The starting design is a 94-residue helical minibinder against a cupin domain-containing protein from Actinomycetota.

Target sequence: MKSVNLGDVAAGECAAAADHPQGRTTRRVHGADGQAIRQVLVTLRDGGALADHENPGDASLLVLRGRVRVEAGDDVWEGGEGDFLVIPDRRHNLRARGDAAVLLSFARVRPAPVGPEGA

Starting binder: SLNISPEVRKEAREFLEFVRKKIEENKEELTKEPTEKRVRRFVRSVIEEKRKELPAFFKSELFKEYNTEEDLVDIIRNLGPEALPDYIESAINQ

A model of the two together, with the target as the first chain:
Amino acid sequence: MKSVNLGDVAAGECAAAADHPQGRTTRRVHGADGQAIRQVLVTLRDGGALADHENPGDASLLVLRGRVRVEAGDDVWEGGEGDFLVIPDRRHNLRARGDAAVLLSFARVRPAPVGPEGA
Amino acid sequence: SLNISPEVRKEAREFLEFVRKKIEENKEELTKEPTEKRVRRFVRSVIEEKRKELPAFFKSELFKEYNTEEDLVDIIRNLGPEALPDYIESAINQ
Repeated sequence: MKSVNLGDVAAGECAAAADHPQGRTTRRVHGADGQAIRQVLVTLRDGGALADHENPGDASLLVLRGRVRVEAGDDVWEGGEGDFLVIPDRRHNLRARGDAAVLLSFARVRPAPVGPEGA
Repeated sequence: SLNISPEVRKEAREFLEFVRKKIEENKEELTKEPTEKRVRRFVRSVIEEKRKELPAFFKSELFKEYNTEEDLVDIIRNLGPEALPDYIESAINQ
């Protein structure tokens, strides 16, 4: 049984982000090879961001610390600690409002399985 | 956690700096259409260009556990190309 307090991890990573040139850290919390779910902690200093990008779908964001803003086209979402977002299957960004941390959860990117068992 | 030798750590930081450069040179393309094929081609080219120069890193558990082709592809496709250097740096520091 393995456990970690993600609030404590996020606090340490936010402090480390101050020394990072882009004010951002990206740390895998879960999802080594052979595991289906990847979970990555992203911390951002005030004004830090992930620029516009998209994902292949089936992803979520949990705010662990601070506040963040997500923009997808004309849609805007803002969330704070404990807020949860199903990430839209289209281009979006992520911006910090103050120091922030989010847990991103996503499946390993795979082509659709071929054959009867994988549909 | 992994015991990372000074040689592996040095080579991993050299790989990180190469990746920073390549991401900066290619981020517009990788952002515009981040298909699995395009992203994997980029990642594979970066790995193969440095594999012979950085043998300790590419044989290490740091590469095999945290920085495989599949890991790097997934980071770019899910978080965008600018997150990749951050991910590699975090793995070095763990």

All structures and binding outcomes here are computed predictions, untested by experiment.

The binder sits mainly on its fifth and sixth helices. Its acidic residues meet the target's arginines: D71 pairs with target R28 and R38, D74 with target R38, and D86 with target R24. Binder R77, N78 and L79 cover a nonpolar patch formed by target P56, L104 and F106, while binder Y87 lies against target T26 and R28. This design is the first lead.

## Round 1: R77H and D86L

Once R77H and D86L are in the sequence, predicted affinity is far lower. In the current lead, R77 rests on target P56 and D86 forms a salt bridge with target R24. The variant has no reliable placement. Leucine cannot keep that bridge and histidine has less reach than arginine, so either swap could be responsible.

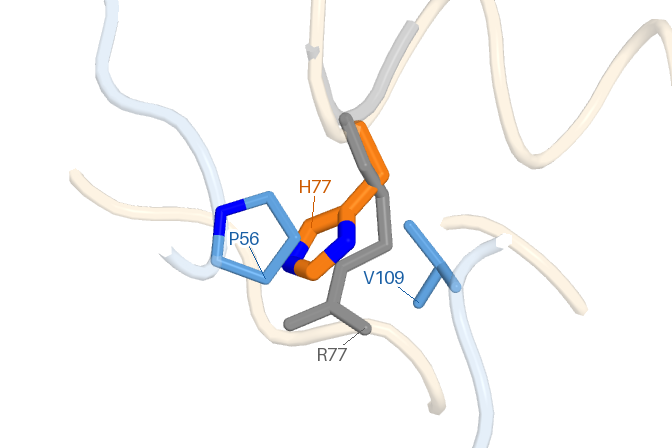
R77H overlaid on the earlier pose near target P56 and V109, with the old side chain gray, the new one orange and target residues blue. These views use one predicted model apiece and draw its polar contacts as dashes; the text counts only contacts that most of the models share.

## Round 2: L79R and Y87F

L79R and Y87F, applied together, yield a much looser binder in the prediction. No dependable docking emerges. Arginine puts a charge where L79 meets the hydrophobic target residues L104 and F106, while phenylalanine removes the hydroxyl from the ring lying on target T26 and R28. The charge seems the likelier problem, but the effects are not separated.

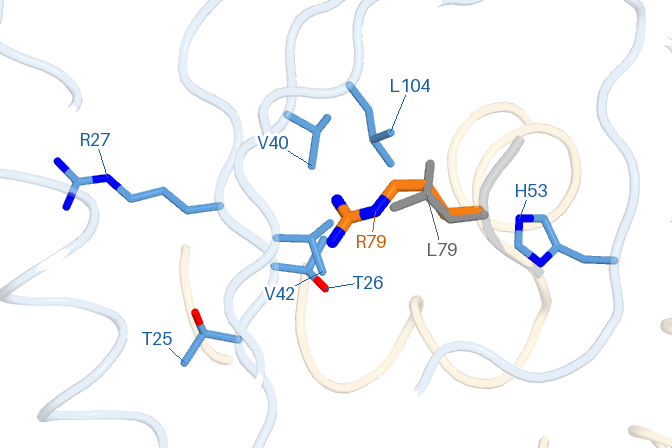
L79R overlaid on the earlier pose, with target T26, V40, V42, H53 and L104.

## Round 3: D71N

The swap here is D71N, and modelled binding worsens sharply. D71 bridges to target R28 and R38, although it also lies near the like-charged target D33. The variant cannot be placed with confidence. Asparagine may fare badly because it gives up the charge pairing and offers little nonpolar surface in return.

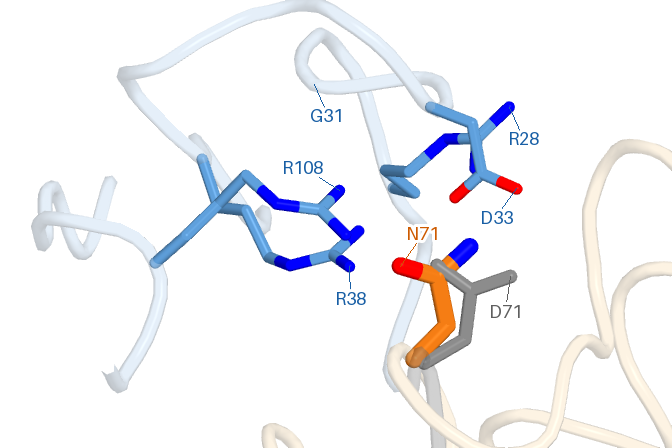
D71N superimposed on the earlier pose among target R28, D33, R38 and R108.

## Round 4: R20S and L79N

With R20S and L79N, the binder is expected to bind far less avidly. Binder R20, in helix 1, has no lasting contact with the target, whereas L79 lies against target L104 and F106. A polar amide probably suits that patch poorly, though the variant's position is uncertain and R20S may contribute.

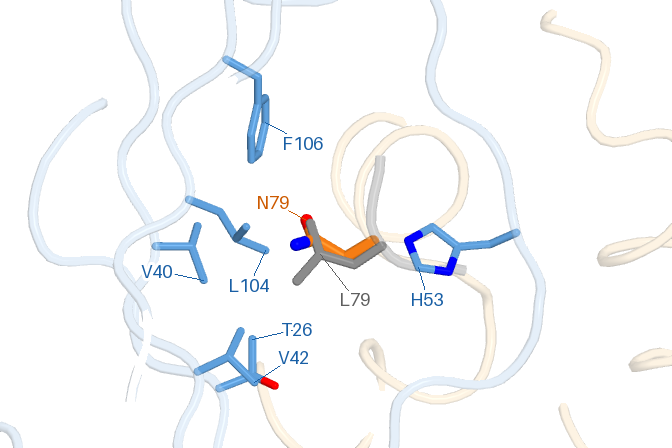
L79N laid over the earlier pose, facing target V40, V42, L104 and F106.

## Round 5: E70L and Y87R

Once E70L and Y87R are in place, computed affinity falls steeply. E70, in helix 5, only grazes target R38, R108 and V109. Y87R replaces a ring resting on target T26 and R28 with a positive charge, which could repel that arginine. Without a trustworthy pose, neither swap can be singled out.

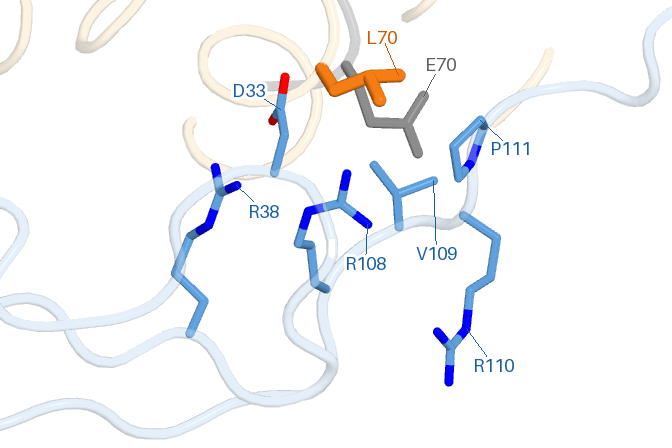
E70L beside target D33, R38, R108 and V109.

## Round 6: T68S

T68S yields a binder predicted to be about equivalent to the current lead. Both threonine and serine at this loop position just brush target D33, suggesting that the methyl group does little here. The swap is not kept.

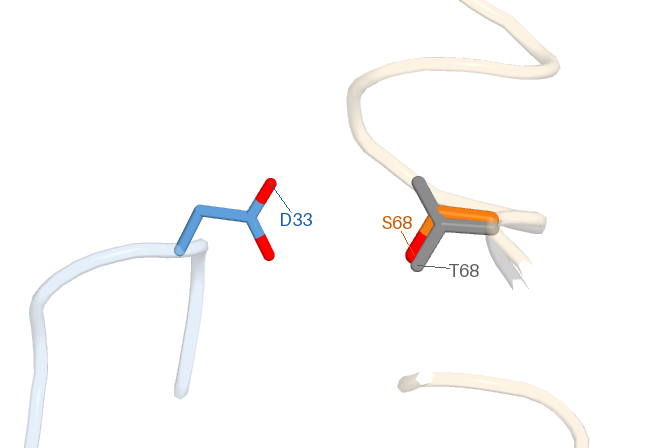
T68S next to target D33.

## Round 7: L79D

This round tests L79D alone, and predicted binding worsens greatly. Leucine's contact with target L104 and F106 gives way to a complex with no settled arrangement. Burying a carboxylate against hydrophobic side chains is costly, and a need for nonpolar character here would also fit the arginine and asparagine variants.

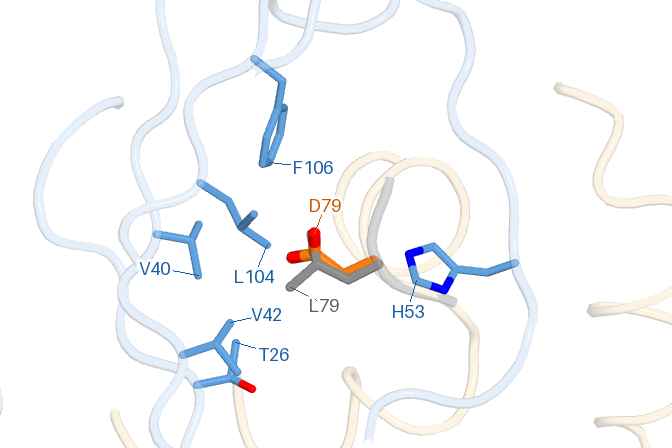
L79D overlaid on the earlier pose near target V40, V42, L104 and F106.

## Round 8: E70D and D86G

With E70D and D86G, the modelled binder holds the target much less avidly. E70D shortens a peripheral acid. D86G removes the partner of target R24 and puts flexible glycine into helix 6. That looks the more disruptive change, but the swaps come together and the variant lacks a reliable pose.

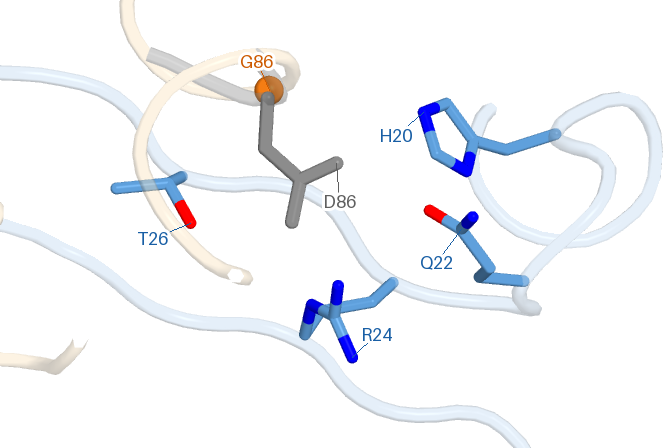
D86G superimposed on the earlier pose, with target H20, Q22, R24 and T26.

## Round 9: R77Y and S90L

Once R77Y and S90L are introduced, expected affinity is far lower. Tyrosine brings a rigid ring to the contact with target P56, and leucine lacks the hydroxyl with which S90 can hydrogen bond to the backbone of target T26. Either might disturb the fit, but the docking is too uncertain to tell. The starting design remains the current lead.

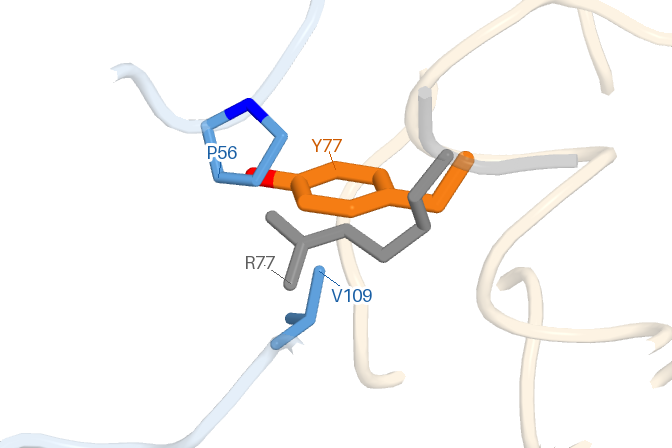
R77Y laid over the earlier pose beside target P56 and V109.

## Round 10: K32Q and N78F

K32Q and N78F together yield a tighter predicted binder. Binder position 32, in helix 1, only skims target R91 before and after. F78 keeps asparagine's contacts with target P56 and F106, adds target G57, and makes a backbone hydrogen bond to target H53. Nearby, binder D74 trades its contacts with target V109 for a salt bridge to target R108, and L79 loses touch with target F106.

An aromatic ring plausibly suits this nonpolar surface, though N78F is not tested alone. Both swaps enter the current lead.

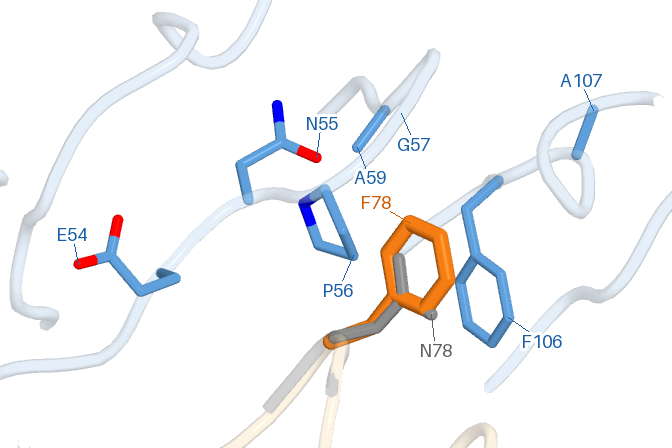
N78F among target N55, P56, G57, F106 and A107.

## Round 11: D74E

The swap is D74E, and computed binding holds about level. The longer acid keeps both salt bridges, to target R38 and R108. It leaves target F106, which binder L79 touches again, and binder D71 gains a bridge to target R108. Charge appears to matter more than length at position 74. The current lead keeps aspartate.

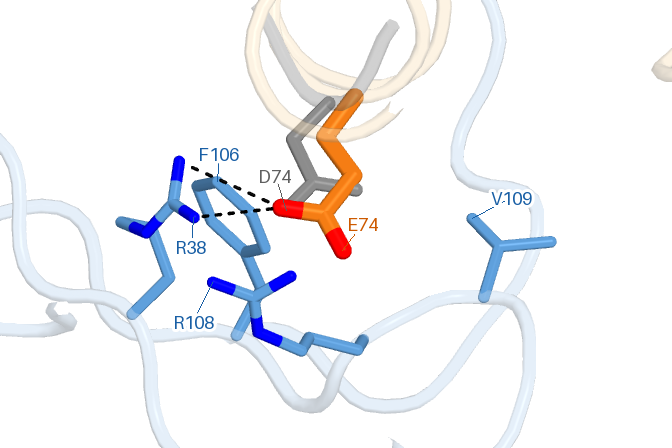
D74E with target R38, F106, R108 and V109.

## Round 12: F78H

With F78H, the binder is predicted to bind much as before. Histidine retains the backbone hydrogen bond to target H53 and the contacts with target P56 and F106, but not G57. Binder D74 loses its bridge to target R108, while binder E36, E70 and V73 reach target V109. Either flat ring seems to serve, and F78 stays.

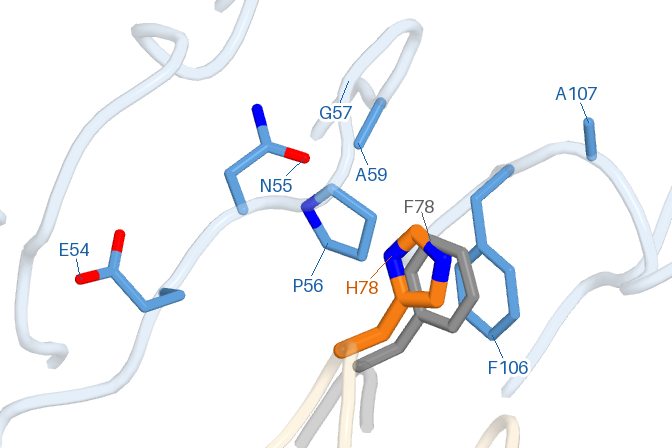
F78H near target P56, G57, F106 and A107.

## Round 13: D71I

Once D71I is in the sequence, predicted affinity is higher. In the current lead, D71 bridges only to target R28. Isoleucine gives that up to nestle against target loop residues A32 and D33, and binder T68 now touches and hydrogen bonds to target D33. Binder E65 no longer crowds that acid, although D74 loses contact with target F106.

Nonpolar packing apparently repays the lost charge in a way asparagine does not, with the caveat that D71N is made on a different lead. D71I is carried forward.

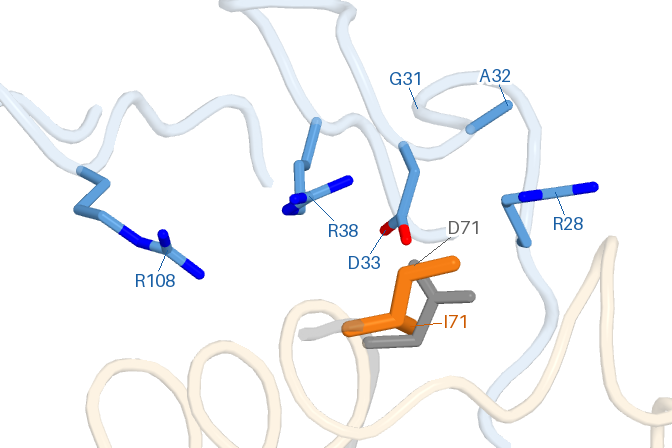
D71I among target R28, G31, A32, D33 and R38.

## Round 14: S45N and P55K

Applied to the current lead, S45N and P55K yield a binder modelled as tighter. These positions, in helices 2 and 3, make no sustained contact with the target before or after, so the contacts do not explain the gain. Both swaps are kept.

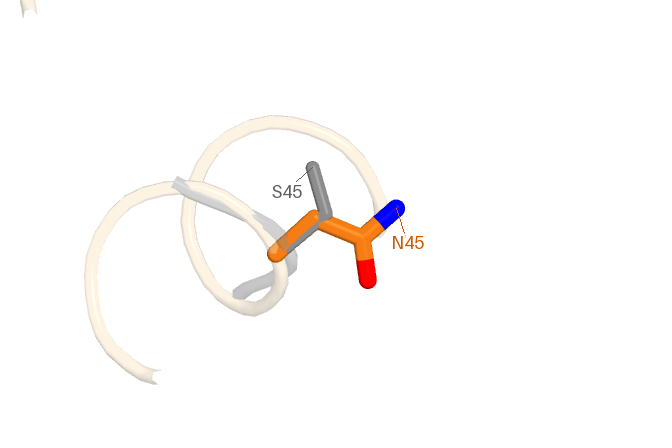
S45N, with no target residue close enough to be drawn.

## Round 15: T31W and D86N

Here the swaps are T31W and D86N, and predicted binding worsens greatly. W31, in helix 1, keeps the backbone hydrogen bond to target R91 and adds packing against target A51, D52 and R91. N86 exchanges the salt bridge with target R24 for hydrogen bonds and packing along target R24 to T26. Binder I71 also loses contact with target D33.

The lost charge pair or the bulky tryptophan may outweigh the added contacts. Neither swap is kept.

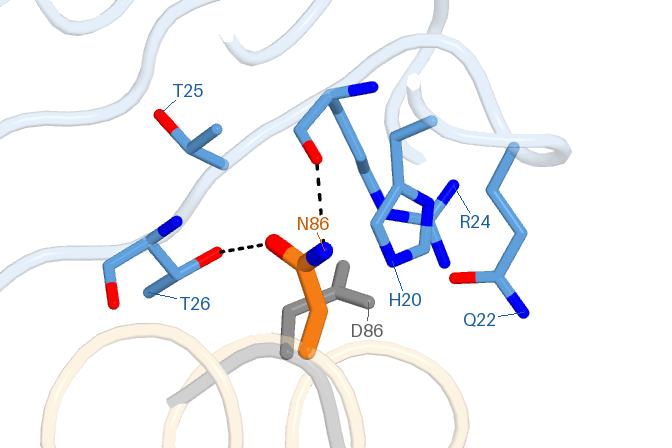
D86N beside target H20, R24, T25 and T26.

## Round 16: I71D and R77M

With I71D and R77M, the binder is expected to bind less avidly. Aspartate restores bridges to target R28 and R38 but gives up the packing on target A32 and D33, and binder E65 loses its own bridge to target R28. M77 rests on target P56 as arginine does. The result agrees with a preference for isoleucine at 71, though methionine may share the cost. Both swaps are dropped.

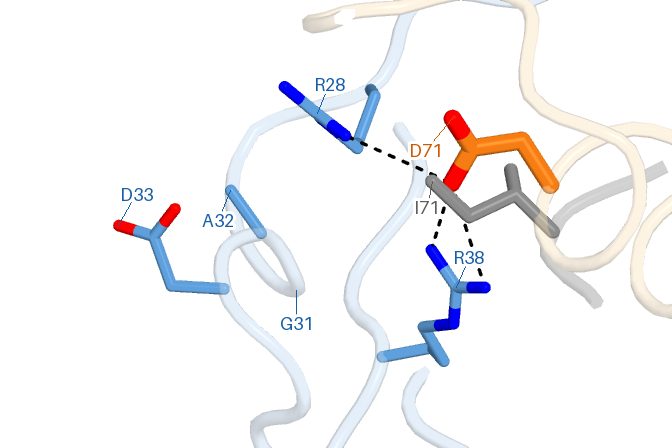
I71D with target R28, A32, D33 and R38.

## The best design and what the target favors

The best design is the lead from round 14, carrying K32Q, S45N, P55K, D71I and N78F. It is predicted to bind far better than the start, with a confidently modelled interface.

Final binder: SLNISPEVRKEAREFLEFVRKKIEENKEELTQEPTEKRVRRFVRNVIEEKRKELKAFFKSELFKEYNTEEILVDIIRFLGPEALPDYIESAINQ

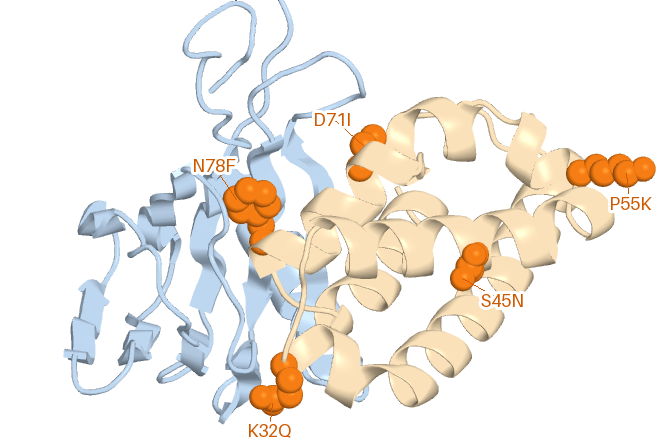
The final complex, with the target pale blue, the binder pale orange and side chains that differ from the start as orange spheres.

The predictions favor a helix 5 that offers nonpolar surface: isoleucine at 71 against target A32 and D33, a ring such as phenylalanine or histidine at 78 against target P56 and F106, and leucine at 79 against target V40 and L104. Around these they favor acids facing the target's arginines, with aspartate or glutamate at 74 for target R38 and R108, and probably aspartate at 86 for target R24. Binder E65 and E70 add bridges to target R28 and R108, respectively.

They disfavor charged or polar side chains at 79 and, at least in the starting design, asparagine at 71. Binder R77, D86, Y87 and S90 are safest left alone, since every variant that changes one is predicted to bind worse, although always alongside another swap.